# Tuning a minibinder against CML34

The starting design was a helical minibinder of 93 residues, set against the putative calcium-binding protein CML34 from Folsomia candida. All structures and outcomes here were computed, not measured in an assay.

Target sequence: MAHNRRYDHYEVEAVFKKMPTFNDDTIDVTDLNVFFANMNYTCTDEQRAAYNKYLRDYHNRKLPLDLAVACLAVIDDPKEMMRHNVTALDQNKDGIIDEAEFKCIVQLLLVHDPTFPKVDYAKFFEEADTDGDGQVTIEEAVEWIGKNTKK

Starting binder sequence: QNYNFEGLGEEELRLMIVRIRIKELFEEIRDYVPEEKRERYRDLVRRLEEAGNSREAFREILSELYEVLRKIPDREKKYTYIFFMLNIMRVLQ

Co-folded model of the target and the binder:
Amino acid sequence: MAHNRRYDHYEVEAVFKKMPTFNDDTIDVTDLNVFFANMNYTCTDEQRAAYNKYLRDYHNRKLPLDLAVACLAVIDDPKEMMRHNVTALDQNKDGIIDEAEFKCIVQLLLVHDPTFPKVDYAKFFEEADTDGDGQVTIEEAVEWIGKNTKK
Amino acid sequence: QNYNFEGLGEEELRLMIVRIRIKELFEEIRDYVPEEKRERYRDLVRRLEEAGNSREAFREILSELYEVLRKIPDREKKYTYIFFMLNIMRVLQ
Repeated sequence: MAHNRRYDHYEVEAVFKKMPTFNDDTIDVTDLNVFFANMNYTCTDEQRAAYNKYLRDYHNRKLPLDLAVACLAVIDDPKEMMRHNVTALDQNKDGIIDEAEFKCIVQLLLVHDPTFPKVDYAKFFEEADTDGDGQVTIEEAVEWIGKNTKK
Repeated sequence: QNYNFEGLGEEELRLMIVRIRIKELFEEIRDYVPEEKRERYRDLVRRLEEAGNSREAFREILSELYEVLRKIPDREKKYTYIFFMLNIMRVLQ
């Protein structure tokens, strides 16, 4: 599947406002396919069905403009998403990831990418824990993950 | 807060991570929430604190959180935090 480009939020807004059902900064889900086509946004039939289900379930069968902008114009950066997940697990906010927190990080990675290699925890800490206290910084964990995962 | 991550199944871990991520999002947006949405924001914070690790409760909180986020006056922050919310929803799926 080809990756979509990042869109400028003003171009998203311009196309969105021209949709037949545009009203009050929303369009009806019946315009979703036309909107995606006019943006040259590519998605699978399964993704399209998921979008329709989400909008029917949570947004009263409408796509709000702000949601369209957030989806198409905000950078989708997997490394930054992982940094947010790792940071959320740093419970005392000291920038250090302990063994229990690292195990949760690995389980989260496997949820998002089942092909993520099984990691020997001892090997990880041998490579990353330079002072031997059983803790690794958030940045060291993110960098190690980046080196040891598919891109 | 001490969370015991050991022995958790995938679903329980997923829900715990979602709770932590929603709490992080609440903390990041606190100073950006306009006056007109502060009461709803506080209600959502309270509901997260009172909720167990419930998939349905988190979906409801996230859906209602959109109504707070869309009113953030700073456009860049608004879109960033809506995107953040959507990625939490993706984990929750």

The binder's opening loop and helix 1 lay along the target from N85 to L108. Helix 3 rested against target Y58, H59 and L67, while helix 4 met target Y54 and the stretch from D66 to D76. Each variant was made from, and compared with, the best design so far, called the parent.

## The helix 4 face and the opening loop

The first variant changed I to V at position 20 and Y to F at position 79, and its predicted binding to the target was lower. In the parent, I20 of helix 1 touched target A88, while Y79 of helix 4 lay against target D66 and V69 and hydrogen-bonded to D66. Valine is a carbon shorter, and phenylalanine lacks the hydroxyl needed for that bond. Either loss may have mattered, but the variant could not be placed reliably on the target.

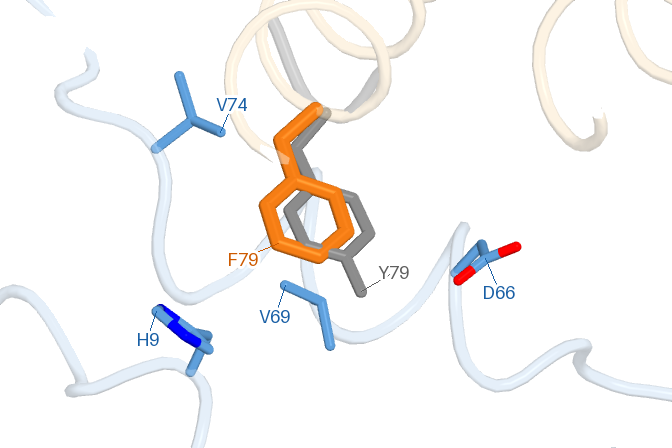
Y to F at position 79 is laid onto the parent's pose near target H9, D66 and V69, with the old side chain gray, the new one orange and target residues blue. These views use one predicted model apiece and draw its polar contacts as dashes; the text follows the consensus of the predictions, so the two can differ.

Within the binder, changing R to M at position 59 and I to V at position 82 decreased the computed affinity. R59 of helix 3 had leaned on target Y58, and I82 of helix 4 had covered target A70. No dependable pose emerged. Shortening a side chain opposite a small alanine could leave a gap, though that effect was not separated from the loss of arginine.

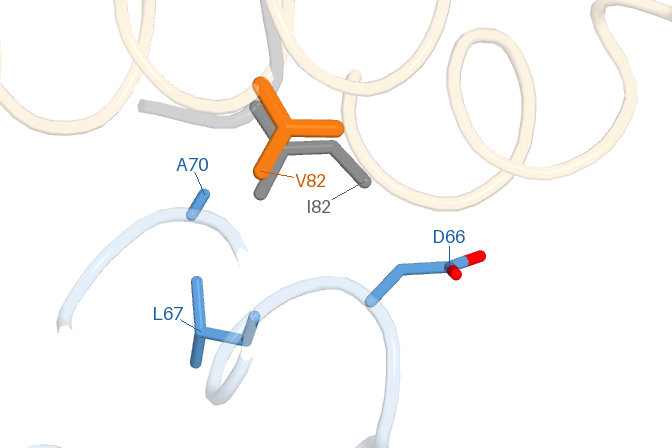
I to V at position 82 is shown with target D66, L67 and A70.

In terms of predicted binding, F to Y at position 5 with R to H at position 90 left the binder on par with the parent. In the opening loop, Y5 kept the ring's contacts with target L89 and C104 and traded A100 for E101. On helix 4, where R90 had no regular partner, H90 hydrogen-bonded to the backbone of target H112. Binder R14 also reached target V111. These new contacts brought no net gain, and the edits were not kept.

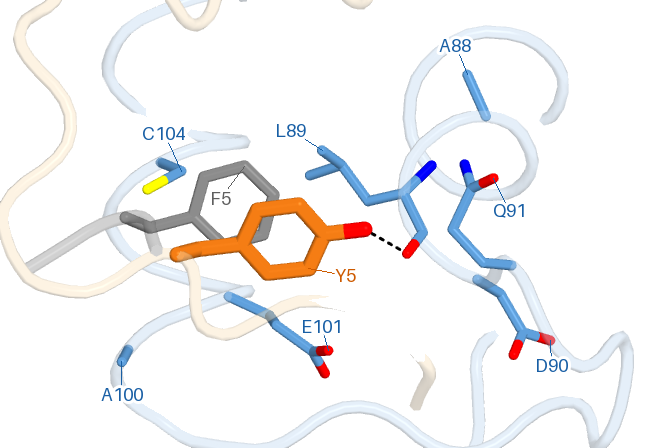
F to Y at position 5 is shown with target L89, A100, E101 and C104.

## Helices 1 and 4 along the target

Carrying E to G at position 10 and L to K at position 13, the binder was predicted to bind worse than the parent. Both sites lay in helix 1, where E10 had no lasting contact and L13 rested against target Q107. The variant's placement was uncertain. Glycine tends to loosen helices, and lysine put a charge where a nonpolar side chain had been, so either could have contributed.

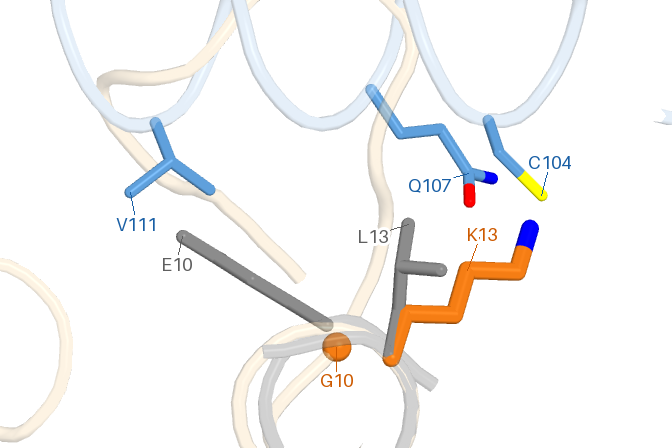
L to K at position 13 and E to G at position 10 are laid onto the parent's pose near target C104, Q107 and V111.

With L to V at position 13, K to N at position 78 and N to V at position 87, the modelled complex appeared less stable than the parent's. Besides the L13 contact with target Q107, the parent had a salt bridge from K78 of helix 4 to target D66, while N87 only grazed target M81. Neutral asparagine cannot replace that charge pair, a plausible cost, but three edits and an unresolved pose left the cause open.

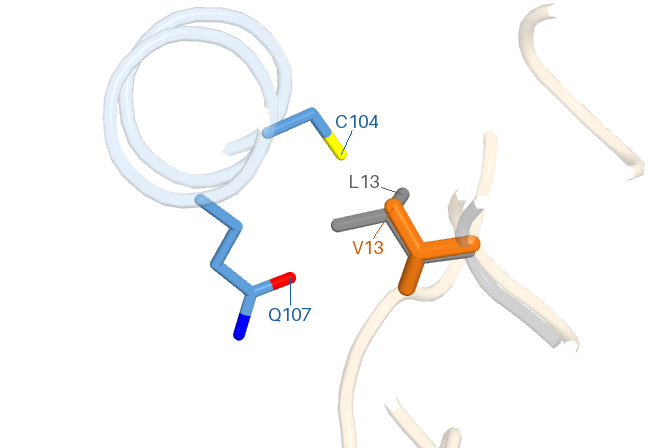
L to V at position 13 is overlaid on the parent's pose beside target C104 and Q107.

Once R to K at position 21, R to M at position 70 and F to V at position 83 were introduced, the design became a weaker binder in the prediction. R21 of helix 1 had hydrogen-bonded to target N85, R70 of helix 3 had brushed target D66, and F83 of helix 4 had lain against target V74 and D76. The new contacts could not be established. Lysine keeps arginine's charge but lacks its broad hydrogen-bonding group, which may have been part of the cost.

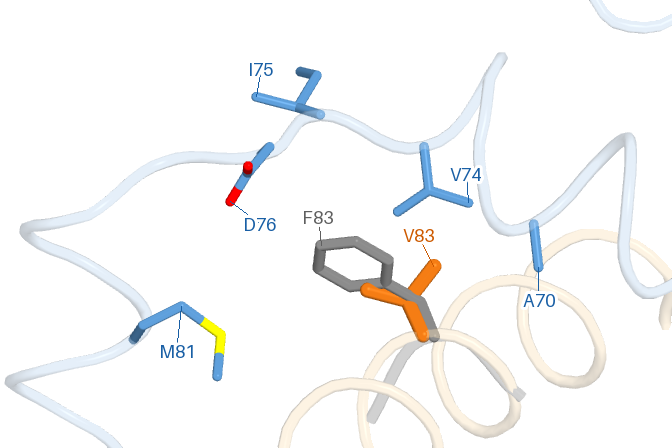
F to V at position 83 is overlaid on the parent's pose near target A70, V74, I75 and D76.

For E to Y at position 10 together with F to Y at position 84, predicted binding was higher. Binder Y10 reached target V111, where glutamate had found no partner. On helix 4, F84 had only skimmed target H84, whereas Y84 settled against target M81. Both rings thus met nonpolar side chains, and either could have supplied the gain. This variant became the parent.

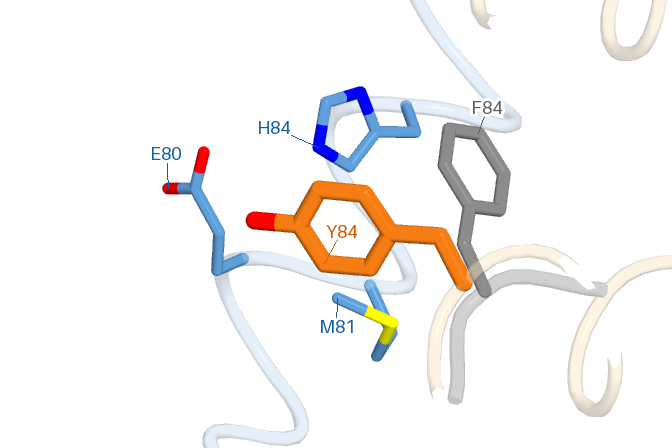
F to Y at position 84 is shown with target E80, M81 and H84.

## Around the starts of helices 1 and 4

Changing Y to L at position 10 and R to I at position 75 greatly decreased the binder's predicted affinity. The first edit removed the ring from target V111. R75, early in helix 4, had formed a salt bridge with target E13 in the starting design, though in this parent it merely brushed the target's own Y10. No reliable pose was found, and these modest contacts did not explain so large a fall.

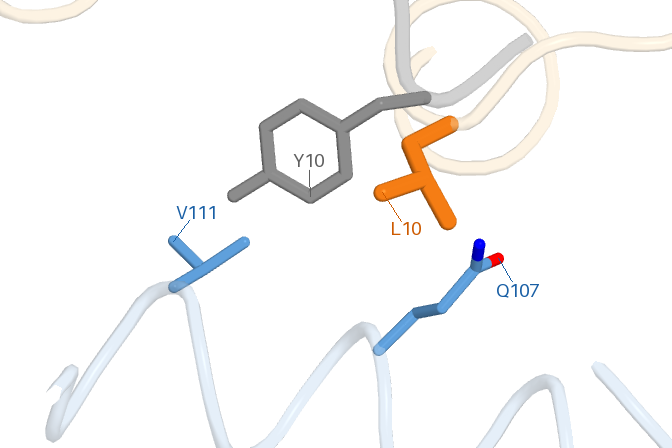
Y to L at position 10 is laid onto the parent's pose beside target Q107 and V111.

As for expected binding, Y to V at position 10 with E to Q at position 24 put the binder level with the parent. V10 lost hold of target V111. Further along helix 1, Q24 rested on target H84 and A88, where E24 had only grazed H84 and T87, and binder V91 picked up target L108. Either the tyrosine at position 10 was dispensable or the new contacts made up for it. The parent was retained.

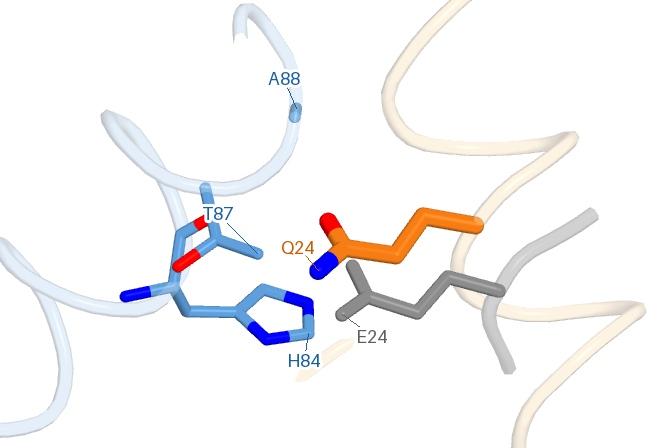
E to Q at position 24 is shown with target H84, T87 and A88.

Carrying F to S at position 5, Y to M at position 10 and R to V at position 75, the binder was predicted to bind far worse than the parent. F5 had spread across target L89, Q91 and C104, a surface that small, polar serine could hardly cover. The ring at target V111 and the charge at position 75 went too, and without a trustworthy pose the loss could not be apportioned.

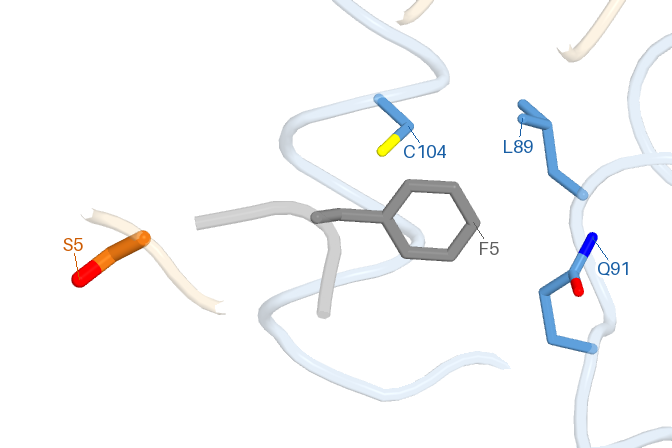
F to S at position 5 is overlaid on the parent's pose near target L89, Q91 and C104.

With I to S at position 17 and K to N at position 78, the computed complex appeared much less stable than the parent's. I17 of helix 1 had touched target L89 and L108, and K78 had paired with target D66. The variant found no clear placement. Serine is a poor partner for leucines, and asparagine again removed the salt bridge, so two separate anchors may have weakened together.

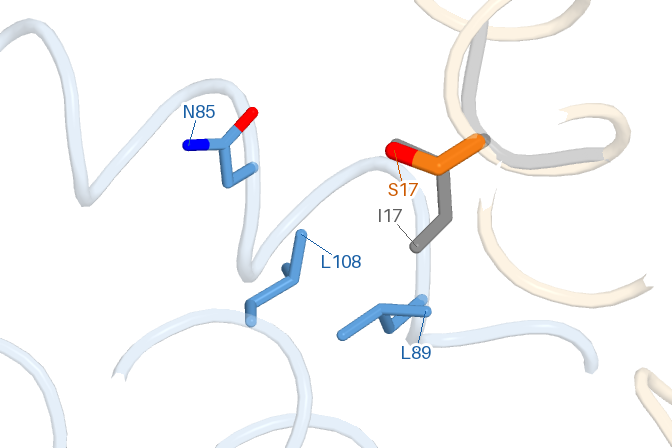
I to S at position 17 is laid onto the parent's pose with target N85, L89 and L108.

Once R to E at position 75 and Y to K at position 79 were introduced, the design was predicted to be a far weaker binder. R75 had lightly touched target Y10, while Y79 had fitted among target H9, D66, V69 and A70, hydrogen-bonding to D66. The resulting pose was uncertain. Lysine might seem a match for aspartate, but it cannot reproduce a ring's flat surface, and glutamate at position 75 may have repelled target E13.

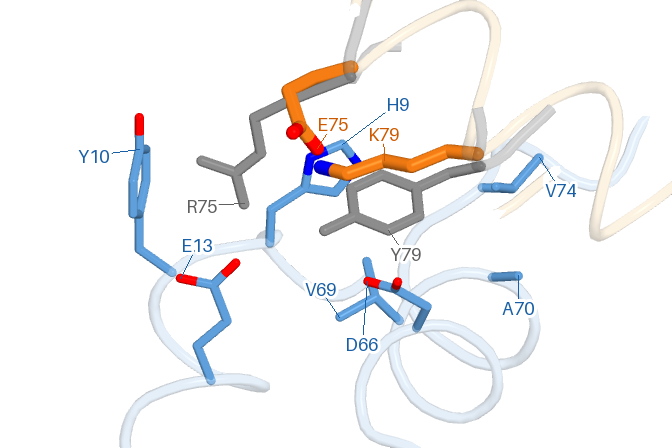
Y to K at position 79 and R to E at position 75 are overlaid on the parent's pose near target H9, Y10, E13, D66 and V69.

## The target's tyrosine patch and the flanks of the interface

For N to T at position 2 with Y to W at position 66, predicted binding held steady. In the opening loop, T2 gave up a faint contact with target Q91. On helix 3, W66 met target H59, P64 and L67 just as tyrosine had, suggesting that either ring would serve. Binder R21 gained contact with target A88, while binder R59 left target Y58. Neither edit was carried forward.

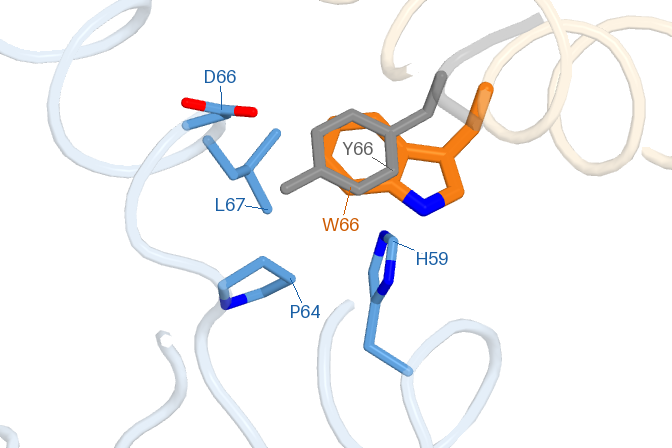
Y to W at position 66 is shown with target H59, P64 and L67.

Within the binder, E to S at position 24 and R to F at position 90 increased the predicted affinity. S24 sat against target A88, replacing glutamate's glancing contacts. F90 met target Y51 and Y54, an aromatic patch well suited to a phenyl ring, where arginine had made no lasting contact. Binder E27 also gained a salt bridge to target K93, and binder I20 reached target L89 as F5 left it. The two edits were not tested apart, and both passed into the new parent.

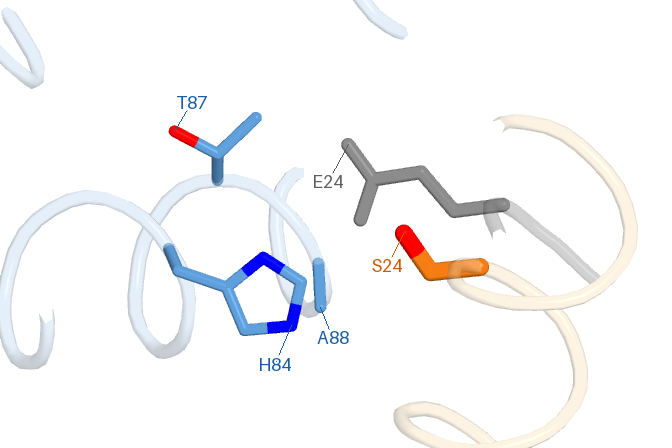
E to S at position 24 is shown with target H84, T87 and A88.

In terms of modelled binding, Q to S at position 1, Y to E at position 10 and F to A at position 83 made the binder superior to the parent. Position 1 stayed peripheral, near target Q91. Binder Y10 had already lost its contact in this parent, and the restored glutamate just brushed target V111. Where F83 had met target V74 and M81, A83 nestled against A70, V74 and I75. Binder Y84 gained a hydrogen bond to target E80, and binder Y3 reached target L89. Alanine may have let helix 4 seat more closely; the earlier valine was bulkier and came with other edits. All three edits were kept.

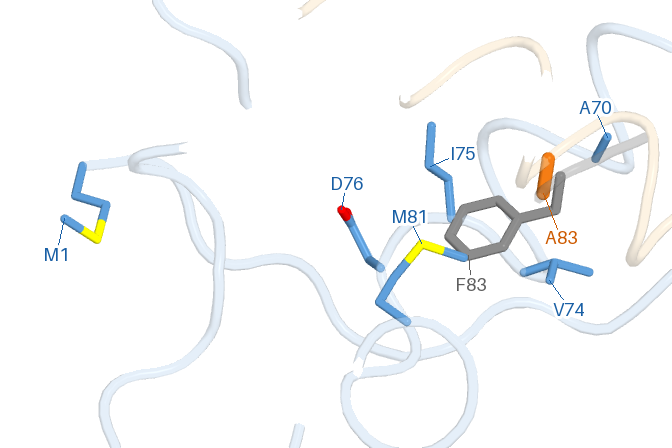
F to A at position 83 is shown with target A70, V74, I75 and M81.

## The polar sites at target D66 and N85

Carrying Y to V at position 79 and M to L at position 89, the binder was expected to bind worse than the parent. V79 touched target D66, V69 and A70 but could not make tyrosine's hydrogen bonds to H9 and D66. Later in helix 4, M89 had spanned target Y54 and Y58, whereas L89 reached only Y54. Binder F90 also traded target Y54 for I75. These losses apparently outweighed any relief from binder R59 moving away from the like-charged target K53.

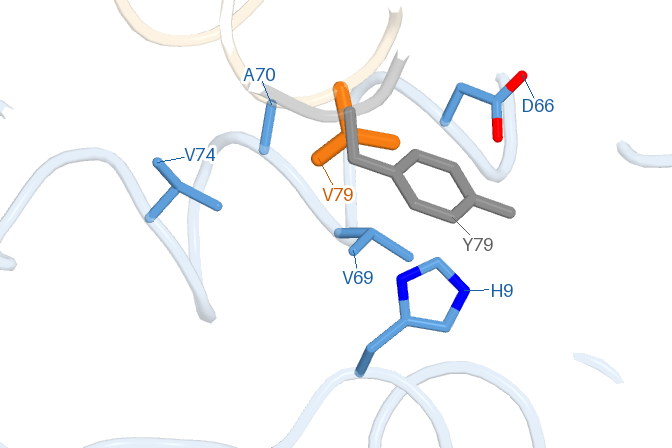
Y to V at position 79 is shown with target H9, D66, V69 and A70.

With R to L at position 21 and I to A at position 88, the predicted complex appeared less stable than the parent's. R21 had hydrogen-bonded to target H84, N85 and H112, while leucine simply rested on N85. On helix 4, binder A88 lost isoleucine's slight touch on target H84, and Y84 lost a hydrogen bond to target E80. New contacts from binder F5, I17 and I20 seemingly did not repay the missing polar bonds.

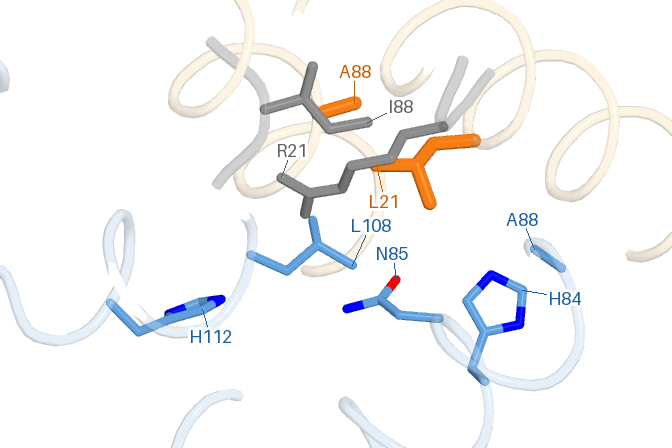
R to L at position 21 and I to A at position 88 are shown with target H84, N85 and H112.

## The interface as a whole

The best design was the variant that introduced A83, and it was predicted to bind far better than the start. It carried S1, S24, A83, Y84 and F90, with position 10 back at glutamate.

Final binder sequence: SNYNFEGLGEEELRLMIVRIRIKSLFEEIRDYVPEEKRERYRDLVRRLEEAGNSREAFREILSELYEVLRKIPDREKKYTYIAYMLNIMFVLQ

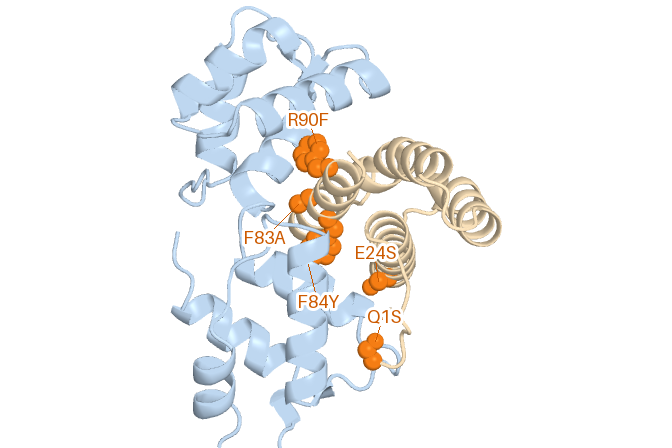
The final complex is shown with the target pale blue, the binder pale orange and side chains that differ from the start as orange spheres.

Because the edits came in groups, the preferences at single positions remained inferences. On helix 4, the predictions favored a positive K78 and a hydroxyl-bearing Y79 facing target D66, a small A83 against target A70, V74 and I75, and Y84 beside target E80 and M81. They also favored nonpolar I82 over target A70, with M89 and F90 against the target's tyrosines. On the opening loop and helix 1, they favored hydrophobic F5, L13, I17 and I20 along the target surface of A88, L89 and L108, a small S24, and R21 for hydrogen bonds to target H84, N85 and H112.

Binder positions 5 and 66 tolerated another aromatic ring, and position 10 did not need one. The changes to avoid, as predicted, were shortening the aliphatic contacts or making them polar, removing the polar groups of R21, K78 or Y79, and replacing R75, which was lost only in variants that fared far worse.